Mutating a minibinder against a molybdopterin-binding protein

The target is a molybdopterin-binding protein from Coriobacteriia, or possibly a single domain of it.

Target sequence: MIPPVQGAAGQVLHLKGTAYDFGHRIAAIQFSLDEGEHWTTRPTEGTSDYQNVVWTLDFTPPRAGTYRMHVRSVNERGEASPQPALVEFDIR

Starting binder, 89 residues: MDKEILKEAKEIYKEYIKEAIEELEEDDSEVYYEFQGIVSEKEGEKVYKKLKKLLEENSKGKFEYRLKMVDVEKGGKVLIQAKIMKRLK

A model of the two together, with the target as the first chain:
Amino acid sequence: MIPPVQGAAGQVLHLKGTAYDFGHRIAAIQFSLDEGEHWTTRPTEGTSDYQNVVWTLDFTPPRAGTYRMHVRSVNERGEASPQPALVEFDIR
Amino acid sequence: MDKEILKEAKEIYKEYIKEAIEELEEDDSEVYYEFQGIVSEKEGEKVYKKLKKLLEENSKGKFEYRLKMVDVEKGGKVLIQAKIMKRLK
Repeated sequence: MIPPVQGAAGQVLHLKGTAYDFGHRIAAIQFSLDEGEHWTTRPTEGTSDYQNVVWTLDFTPPRAGTYRMHVRSVNERGEASPQPALVEFDIR
Repeated sequence: MDKEILKEAKEIYKEYIKEAIEELEEDDSEVYYEFQGIVSEKEGEKVYKKLKKLLEENSKGKFEYRLKMVDVEKGGKVLIQAKIMKRLK
């Protein structure tokens, strides 16, 4: 288990990662702060031929507290990765 | 076809993880890096082993990391997740 990301309210936190889906092109990365009820979609930039995608996210938590962010990839067929990654934040 | 895809994925992931470690060492504003890949079961073993070796060789006391390999229900594929976080002072 990896510890939560530490930060402060109003601090811009820079997250980066990659996504890959064997046999498919990654079309978007999705993020949720509400346990998967709503997803924010980031289309992948200019990489229609790429099979591996680098994504970035700047997250500025508005208040102190605990945040849970789920991240998943979506391929060109609209299929989301089966187990979203969980990133936890402890914000002072 | 599968071999060609697996070879390219291994090279990309290997190069990317190395770059990620270098970026975390150079940029105090970056705190988190993640790799998430769905690969064939056979490729998954190779990716996991190489990633584990790279993380072990390059993280001594500087980074927290977690490496995970999980079967995907539809068979023949695995999910590999690697998380790397800079140890804060």

The site centers on the target strand running from K16 to Y20, which pairs with the binder's first strand through backbone hydrogen bonds. Target residues I2 to Q6 and P82 to V87 lie alongside. All structures and binding effects here are computed, not measured.

Each mutant is made from and compared with the parent, the best design so far. Mutations always refer to the binder.

1. What does Q36N do in the binder's first strand? Prediction: it is predicted to improve binding, and the mutant becomes the parent. Asparagine keeps glutamine's backbone hydrogen bonds to target T18 and Y20. Elsewhere, binder I5 reaches target Y50 and binder K77 forms a salt bridge with target D21. The shorter amide may let the surfaces settle together.

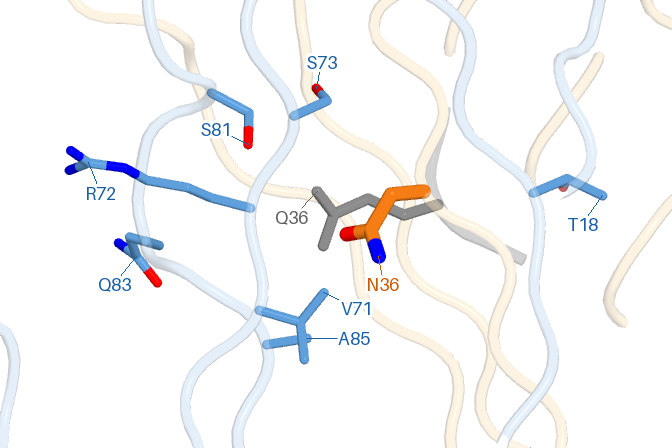
Q36N near target T18, S73 and S81, with the old side chain gray, the new one orange and target residues blue. The close-ups each come from a single predicted structure, whose polar contacts are dashed; the text follows the consensus of the predictions, so the two can differ.

2. Does the loop mutation D28N matter? Prediction: binding is essentially unchanged, and the parent stays. Neither aspartate nor asparagine holds a lasting contact with the target, so the charge here seems unimportant.

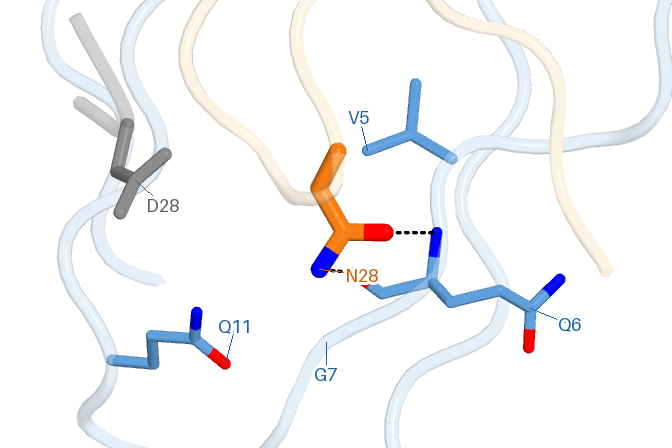
D28N with target V5, Q6 and Q11.

3. How do Y16D and D71S fare together? Prediction: the mutant is level with the parent and is not kept. In the first helix, binder Y16 rests against target T18; aspartate retains that contact and adds hydrogen bonds to T18 and target N52, perhaps offsetting the loss of the ring. Binder position 71 has no stable contact either way.

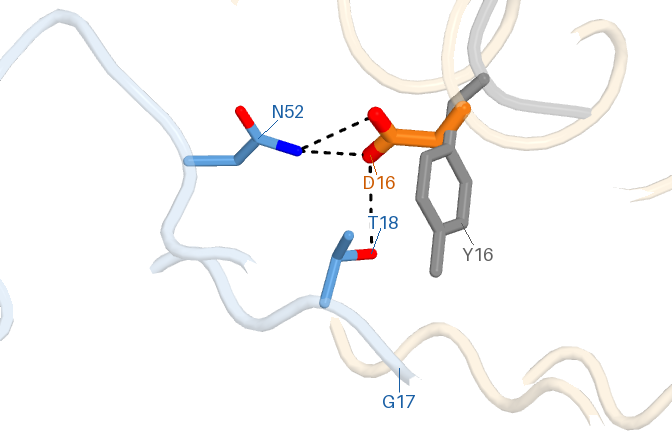
Y16D beside target G17, T18 and N52.

4. What happens with Y32F and V72F? Prediction: binding is much weaker, and the model cannot place the binder reliably. In the parent, binder Y32 lies against target V5, L15 and V87, while binder V72 sits in a loop against target P82. Either the missing hydroxyl or the bulkier loop residue could be responsible.

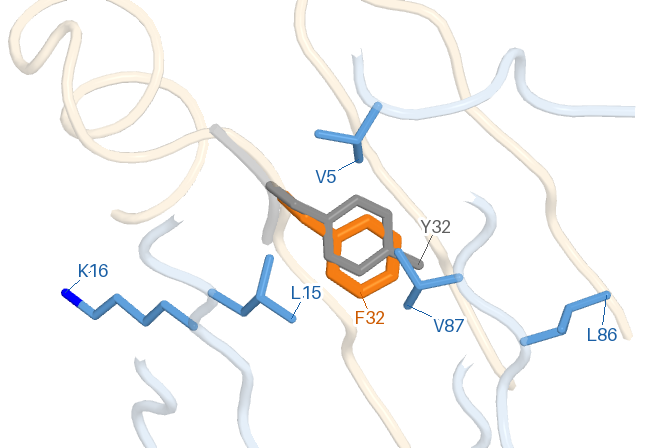
Y32F among target V5, L15 and V87.

5. What about I38K with K74M? Prediction: the pair is predicted to impair binding, leaving the binding mode uncertain. Binder I38 bonds to the backbone of target Y20 and F22 and leans on target D21 and S81. Lysine lacks its branched, strand-favoring shape, while methionine cannot keep the salt bridge from binder K74 to target E79. The two effects cannot be separated.

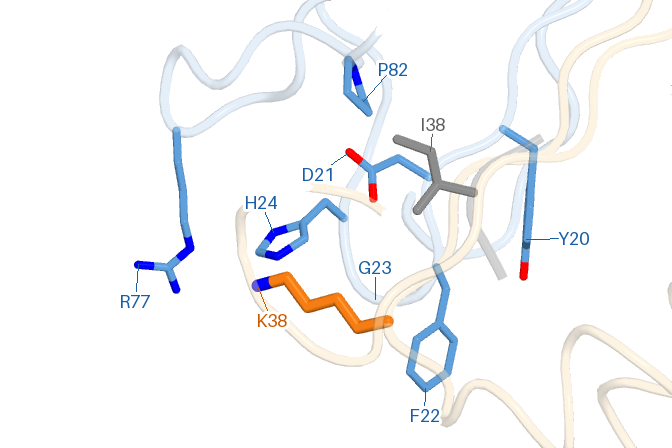
I38K, overlaid on the parent's pose, near target Y20, D21 and F22.

6. What follows from F35N and Q81W? Prediction: this is a far poorer predicted binder, with no dependable placement. Binder F35 only grazes target T18 and N52, but its ring may support the binder's own fold. Binder Q81, in the third strand, meets target A85, where tryptophan might be too large.

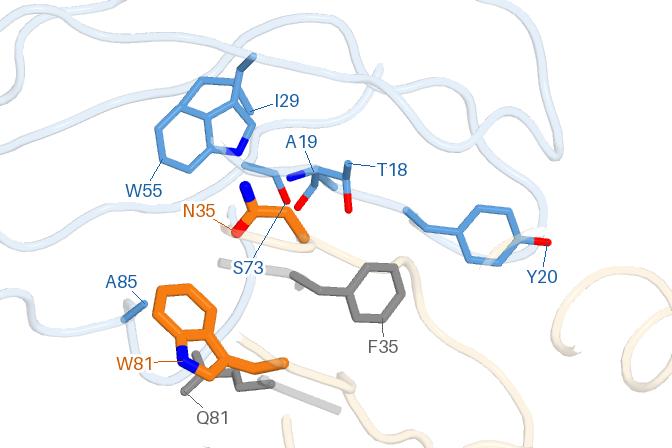
F35N and Q81W, overlaid on the parent's pose, with target T18, W55 and A85.

7. How does the binder respond to K74F and L79A? Prediction: binding is far weaker, and the complex becomes uncertain. Phenylalanine removes the charge that pairs binder K74 with target E79. Alanine removes most of the side chain that binder L79 lays against target P82. Either loss could matter.

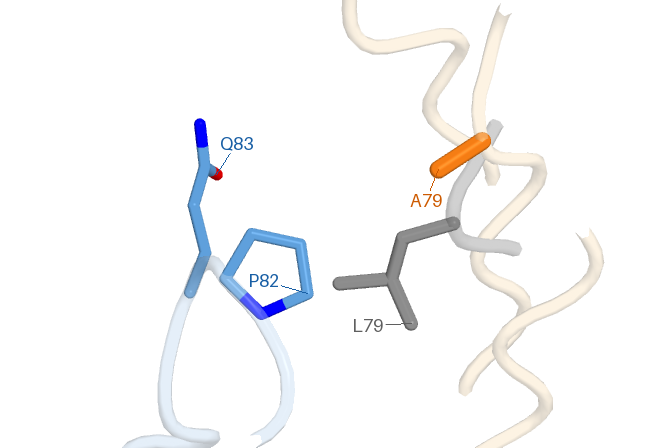
L79A next to target P82 and Q83.

8. What does M85R do in the third strand? Prediction: it is predicted to diminish binding, and no trustworthy pose emerges. Binder M85 spreads across target I2, P3, P4 and V5. That nonpolar stretch probably suits a flexible, greasy side chain better than a charged one.

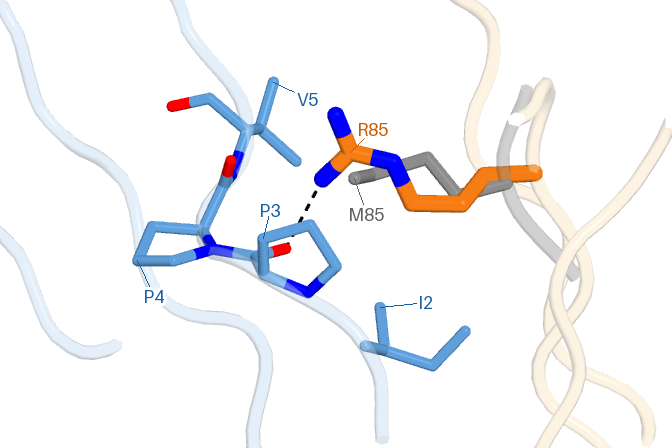
M85R facing target I2, P3, P4 and V5.

9. What comes of E34V plus K83G? Prediction: there is little change, so the parent stands. Valine keeps binder E34's backbone bond to target T18, but loses the bond to target K16 and the contact with target A85. Glycine drops binder K83's hydrogen bond to the target L86 backbone and only brushes target I2. The contacts do not explain why these losses cost so little.

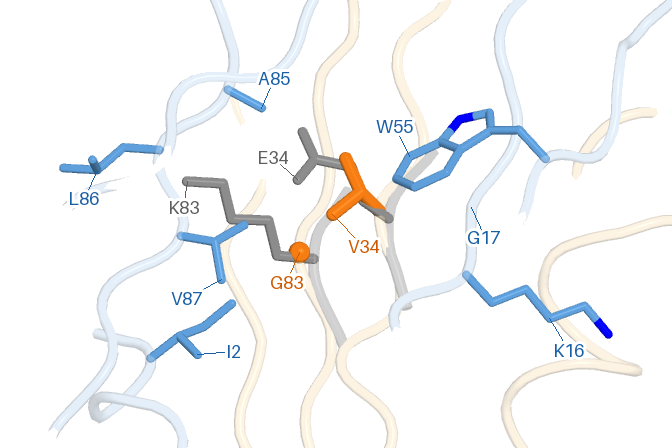
E34V and K83G with target I2, K16, A85 and L86.

10. Do E23A and K77R shift the balance? Prediction: the mutant roughly ties with the parent and is set aside. Alanine removes the salt bridge from binder E23 to target K16. Arginine preserves binder K77's bridge to target D21 but loses its contacts with target F22. New hydrogen bonds, from binder E8 and E15 to target Y20 and N52 respectively, may compensate.

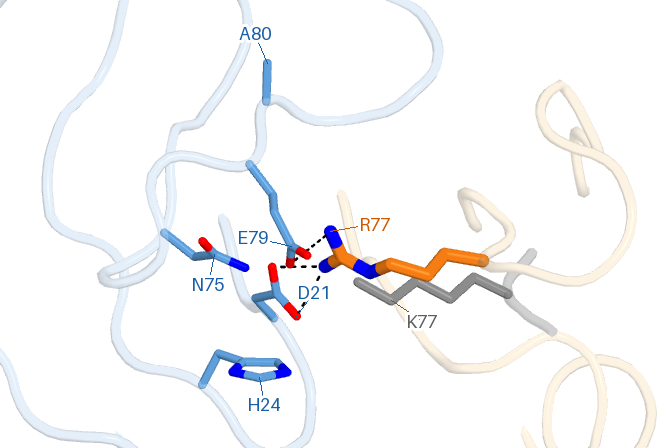
K77R near target D21, H24 and E79.

11. What is the effect of S29T and E64V? Prediction: binding stays about the same, and neither mutation is kept. In the binder's loop, threonine skims target H14 just as serine does. In its second strand, valine trades glutamate's contact with target P3 for one with target I2.

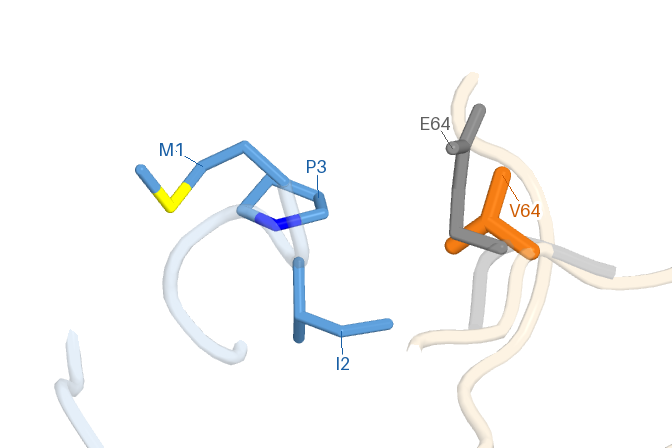
E64V beside target M1, I2 and P3.

12. What does Y32F do alone? Prediction: it makes no appreciable difference, and the parent keeps its tyrosine. Phenylalanine holds the backbone bond to target K16 and the contact with target V87, though it loses target V5 and L15. The hydroxyl appears dispensable, which points to V72F, alone or in combination, as the trouble in mutant 4.

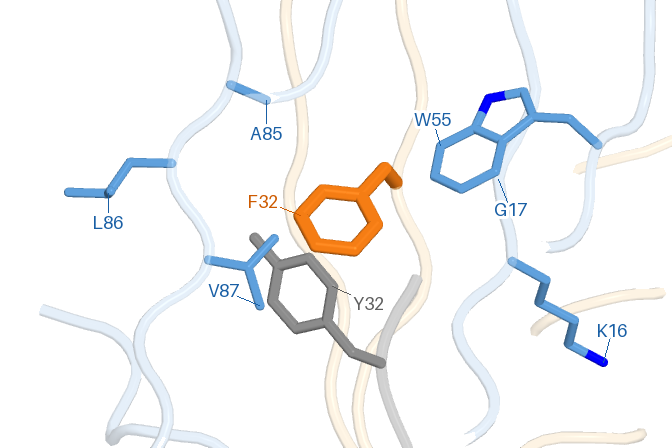
Y32F with target K16, W55 and V87.

13. And L79K by itself? Prediction: it is predicted to impair binding severely, with no reliable pose. Binder L79 normally covers target P82, and a proline ring offers lysine's charge no partner. A need for nonpolar bulk here would also fit mutant 7, although L79A is not isolated there.

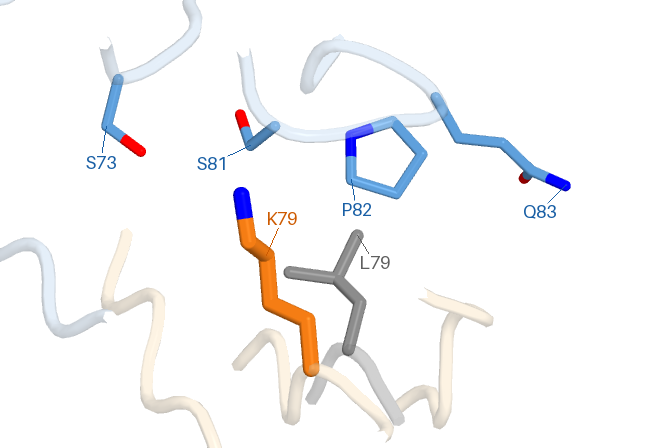
L79K, overlaid on the parent's pose, near target S81, P82 and Q83.

14. Where do I12T and I38S lead? Prediction: the mutant is inferior by the score, and its placement is doubtful. Binder I12 touches target N52 from the first helix, and binder I38 touches target D21 and S81. Both become smaller and more polar. This echoes mutant 5, but again a second mutation prevents blaming position 38.

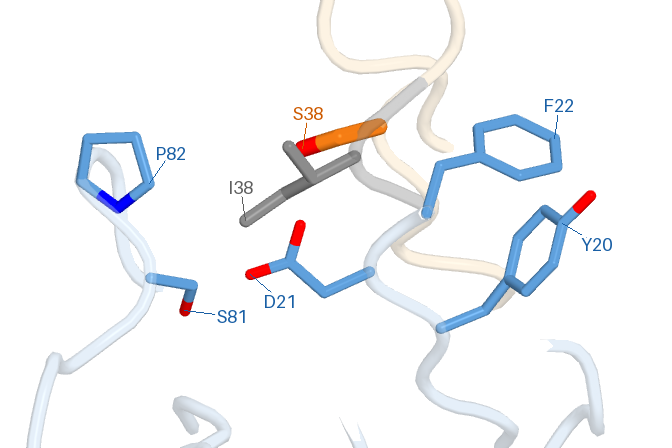
I38S near target Y20, D21, F22 and S81.

15. What do E30V and E34L bring? Prediction: they are predicted to boost binding greatly, making this the new parent. Leucine keeps the backbone bonds to target K16 and T18, and extends glutamate's contact with target A85 to target W55 and V71. Binder N36 and K68 gain hydrogen bonds to target S81 and Q83, respectively. Valine at binder position 30 only brushes target H14, so replacing a charge with leucine in a nonpolar pocket is the likelier cause, though neither mutation is tested alone.

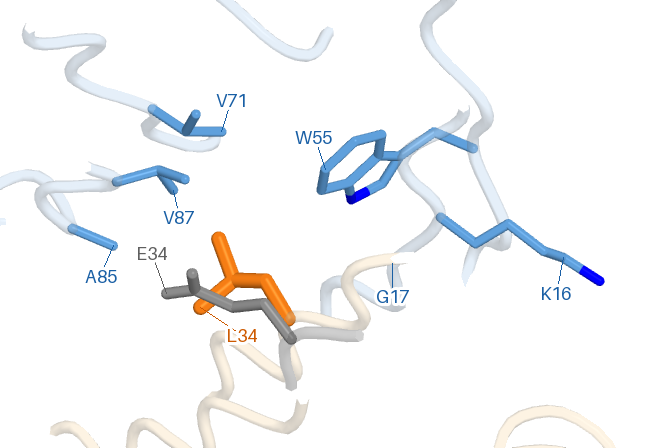
E34L among target W55, V71, A85 and V87.

16. How do L34F and N36L compare with the new parent? Prediction: they come out about even and are not adopted. Both new residues only lightly touch the target strand from K16 to Y20. Their backbone bonds are gone, as are the old contacts with target W55, V71, A85 and S81. These contacts do not account for the unchanged result.

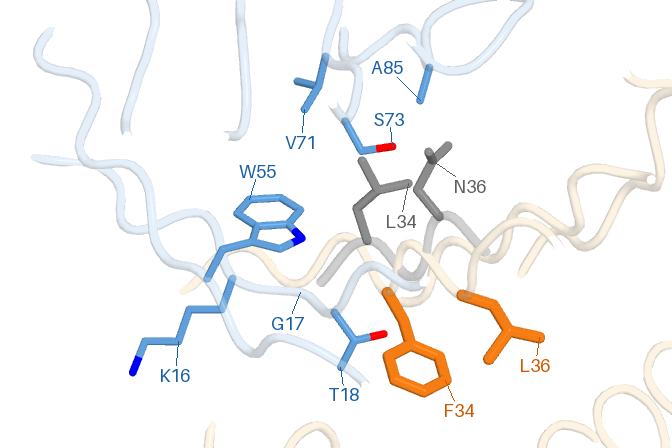
L34F and N36L with target K16, T18, W55 and V71.

17. What about L34W? Prediction: binding is far weaker. Tryptophan keeps leucine's backbone bonds and pocket contacts and even adds target V87, while binder K83 loses target A85. The contact pattern alone does not explain the drop. Since phenylalanine is tolerated in mutant 16, the larger double ring may exceed what the pocket comfortably holds.

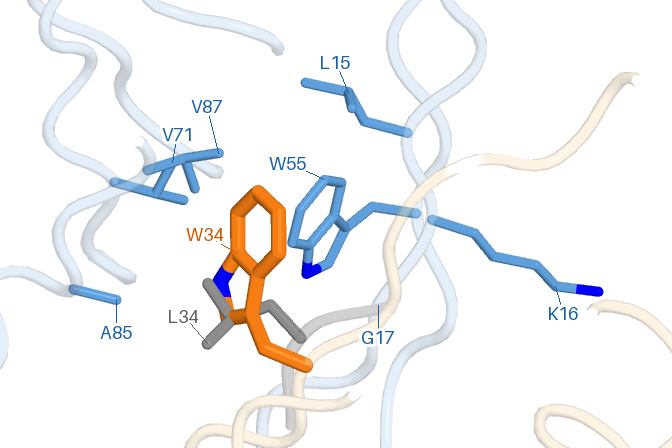
L34W among target W55, V71, A85 and V87.

18. What results from E64Y and K83E? Prediction: this is a better predicted binder, and it takes over as parent. Tyrosine covers target I2 as well as P3, which glutamate already touches. Binder E83 stays against target I2 but gives up lysine's contacts with target A85 and L86. A broad ring over a nonpolar patch is a plausible gain, but the credit belongs to the pair.

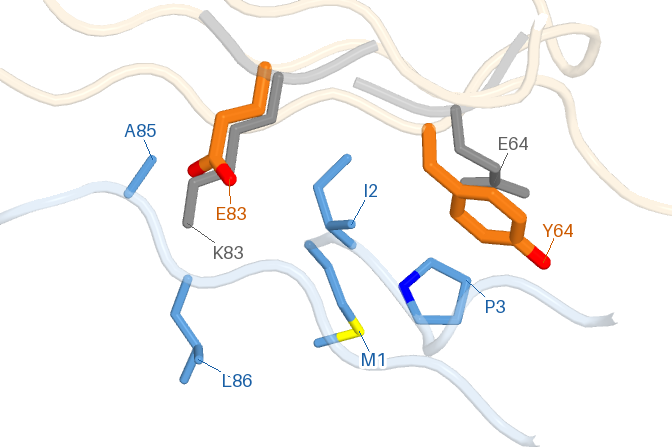
K83E and E64Y with target I2, P3, A85 and L86.

19. How do S29T and Y32I play out? Prediction: the mutant is far inferior by the score, so the parent remains. The binder shifts, and T29 meets target V5 and L15 instead of bonding to the backbone of target H14. Binder I32 loses tyrosine's contacts with target L15 and V87 and its backbone bond to target K16. S29T is tolerated in mutant 11, on an earlier parent, so losing the aromatic ring is the stronger suspect.

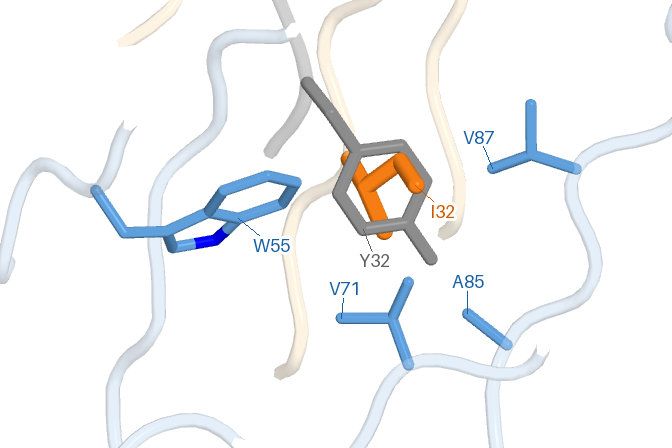
Y32I with target W55, V71, A85 and V87.

The best design overall is mutant 18, which carries E30V, E34L, Q36N, E64Y and K83E. Its predicted binding is much stronger than the starting design's, and its interface is modelled with confidence.

Final sequence: MDKEILKEAKEIYKEYIKEAIEELEEDDSVVYYLFNGIVSEKEGEKVYKKLKKLLEENSKGKFYYRLKMVDVEKGGKVLIQAEIMKRLK

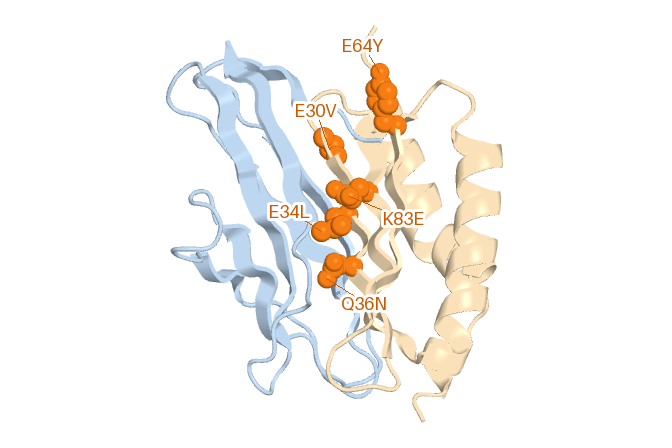
The final complex, with the target pale blue, the binder pale orange and side chains that differ from the start as orange spheres.

So what does this target want? The predictions favor a binder strand whose positions 32, 34, 36 and 38 pair with the target backbone from K16 to F22. Along it, they favor an aromatic ring at 32 against target L15 and V87, leucine at 34 against target W55, V71 and A85, asparagine over glutamine at 36, and, less certainly, isoleucine at 38.

On the flanks, they favor nonpolar cover: binder V72 and L79 over target P82, and binder M85 and probably Y64 over the target's N-terminal stretch. The binder's charges at 23 and 28 appear optional. The changes the predictions argue against are tryptophan at 34, lysine at 79 and arginine at 85, along with, on evidence from paired mutations, isoleucine at 32 and phenylalanine at 72.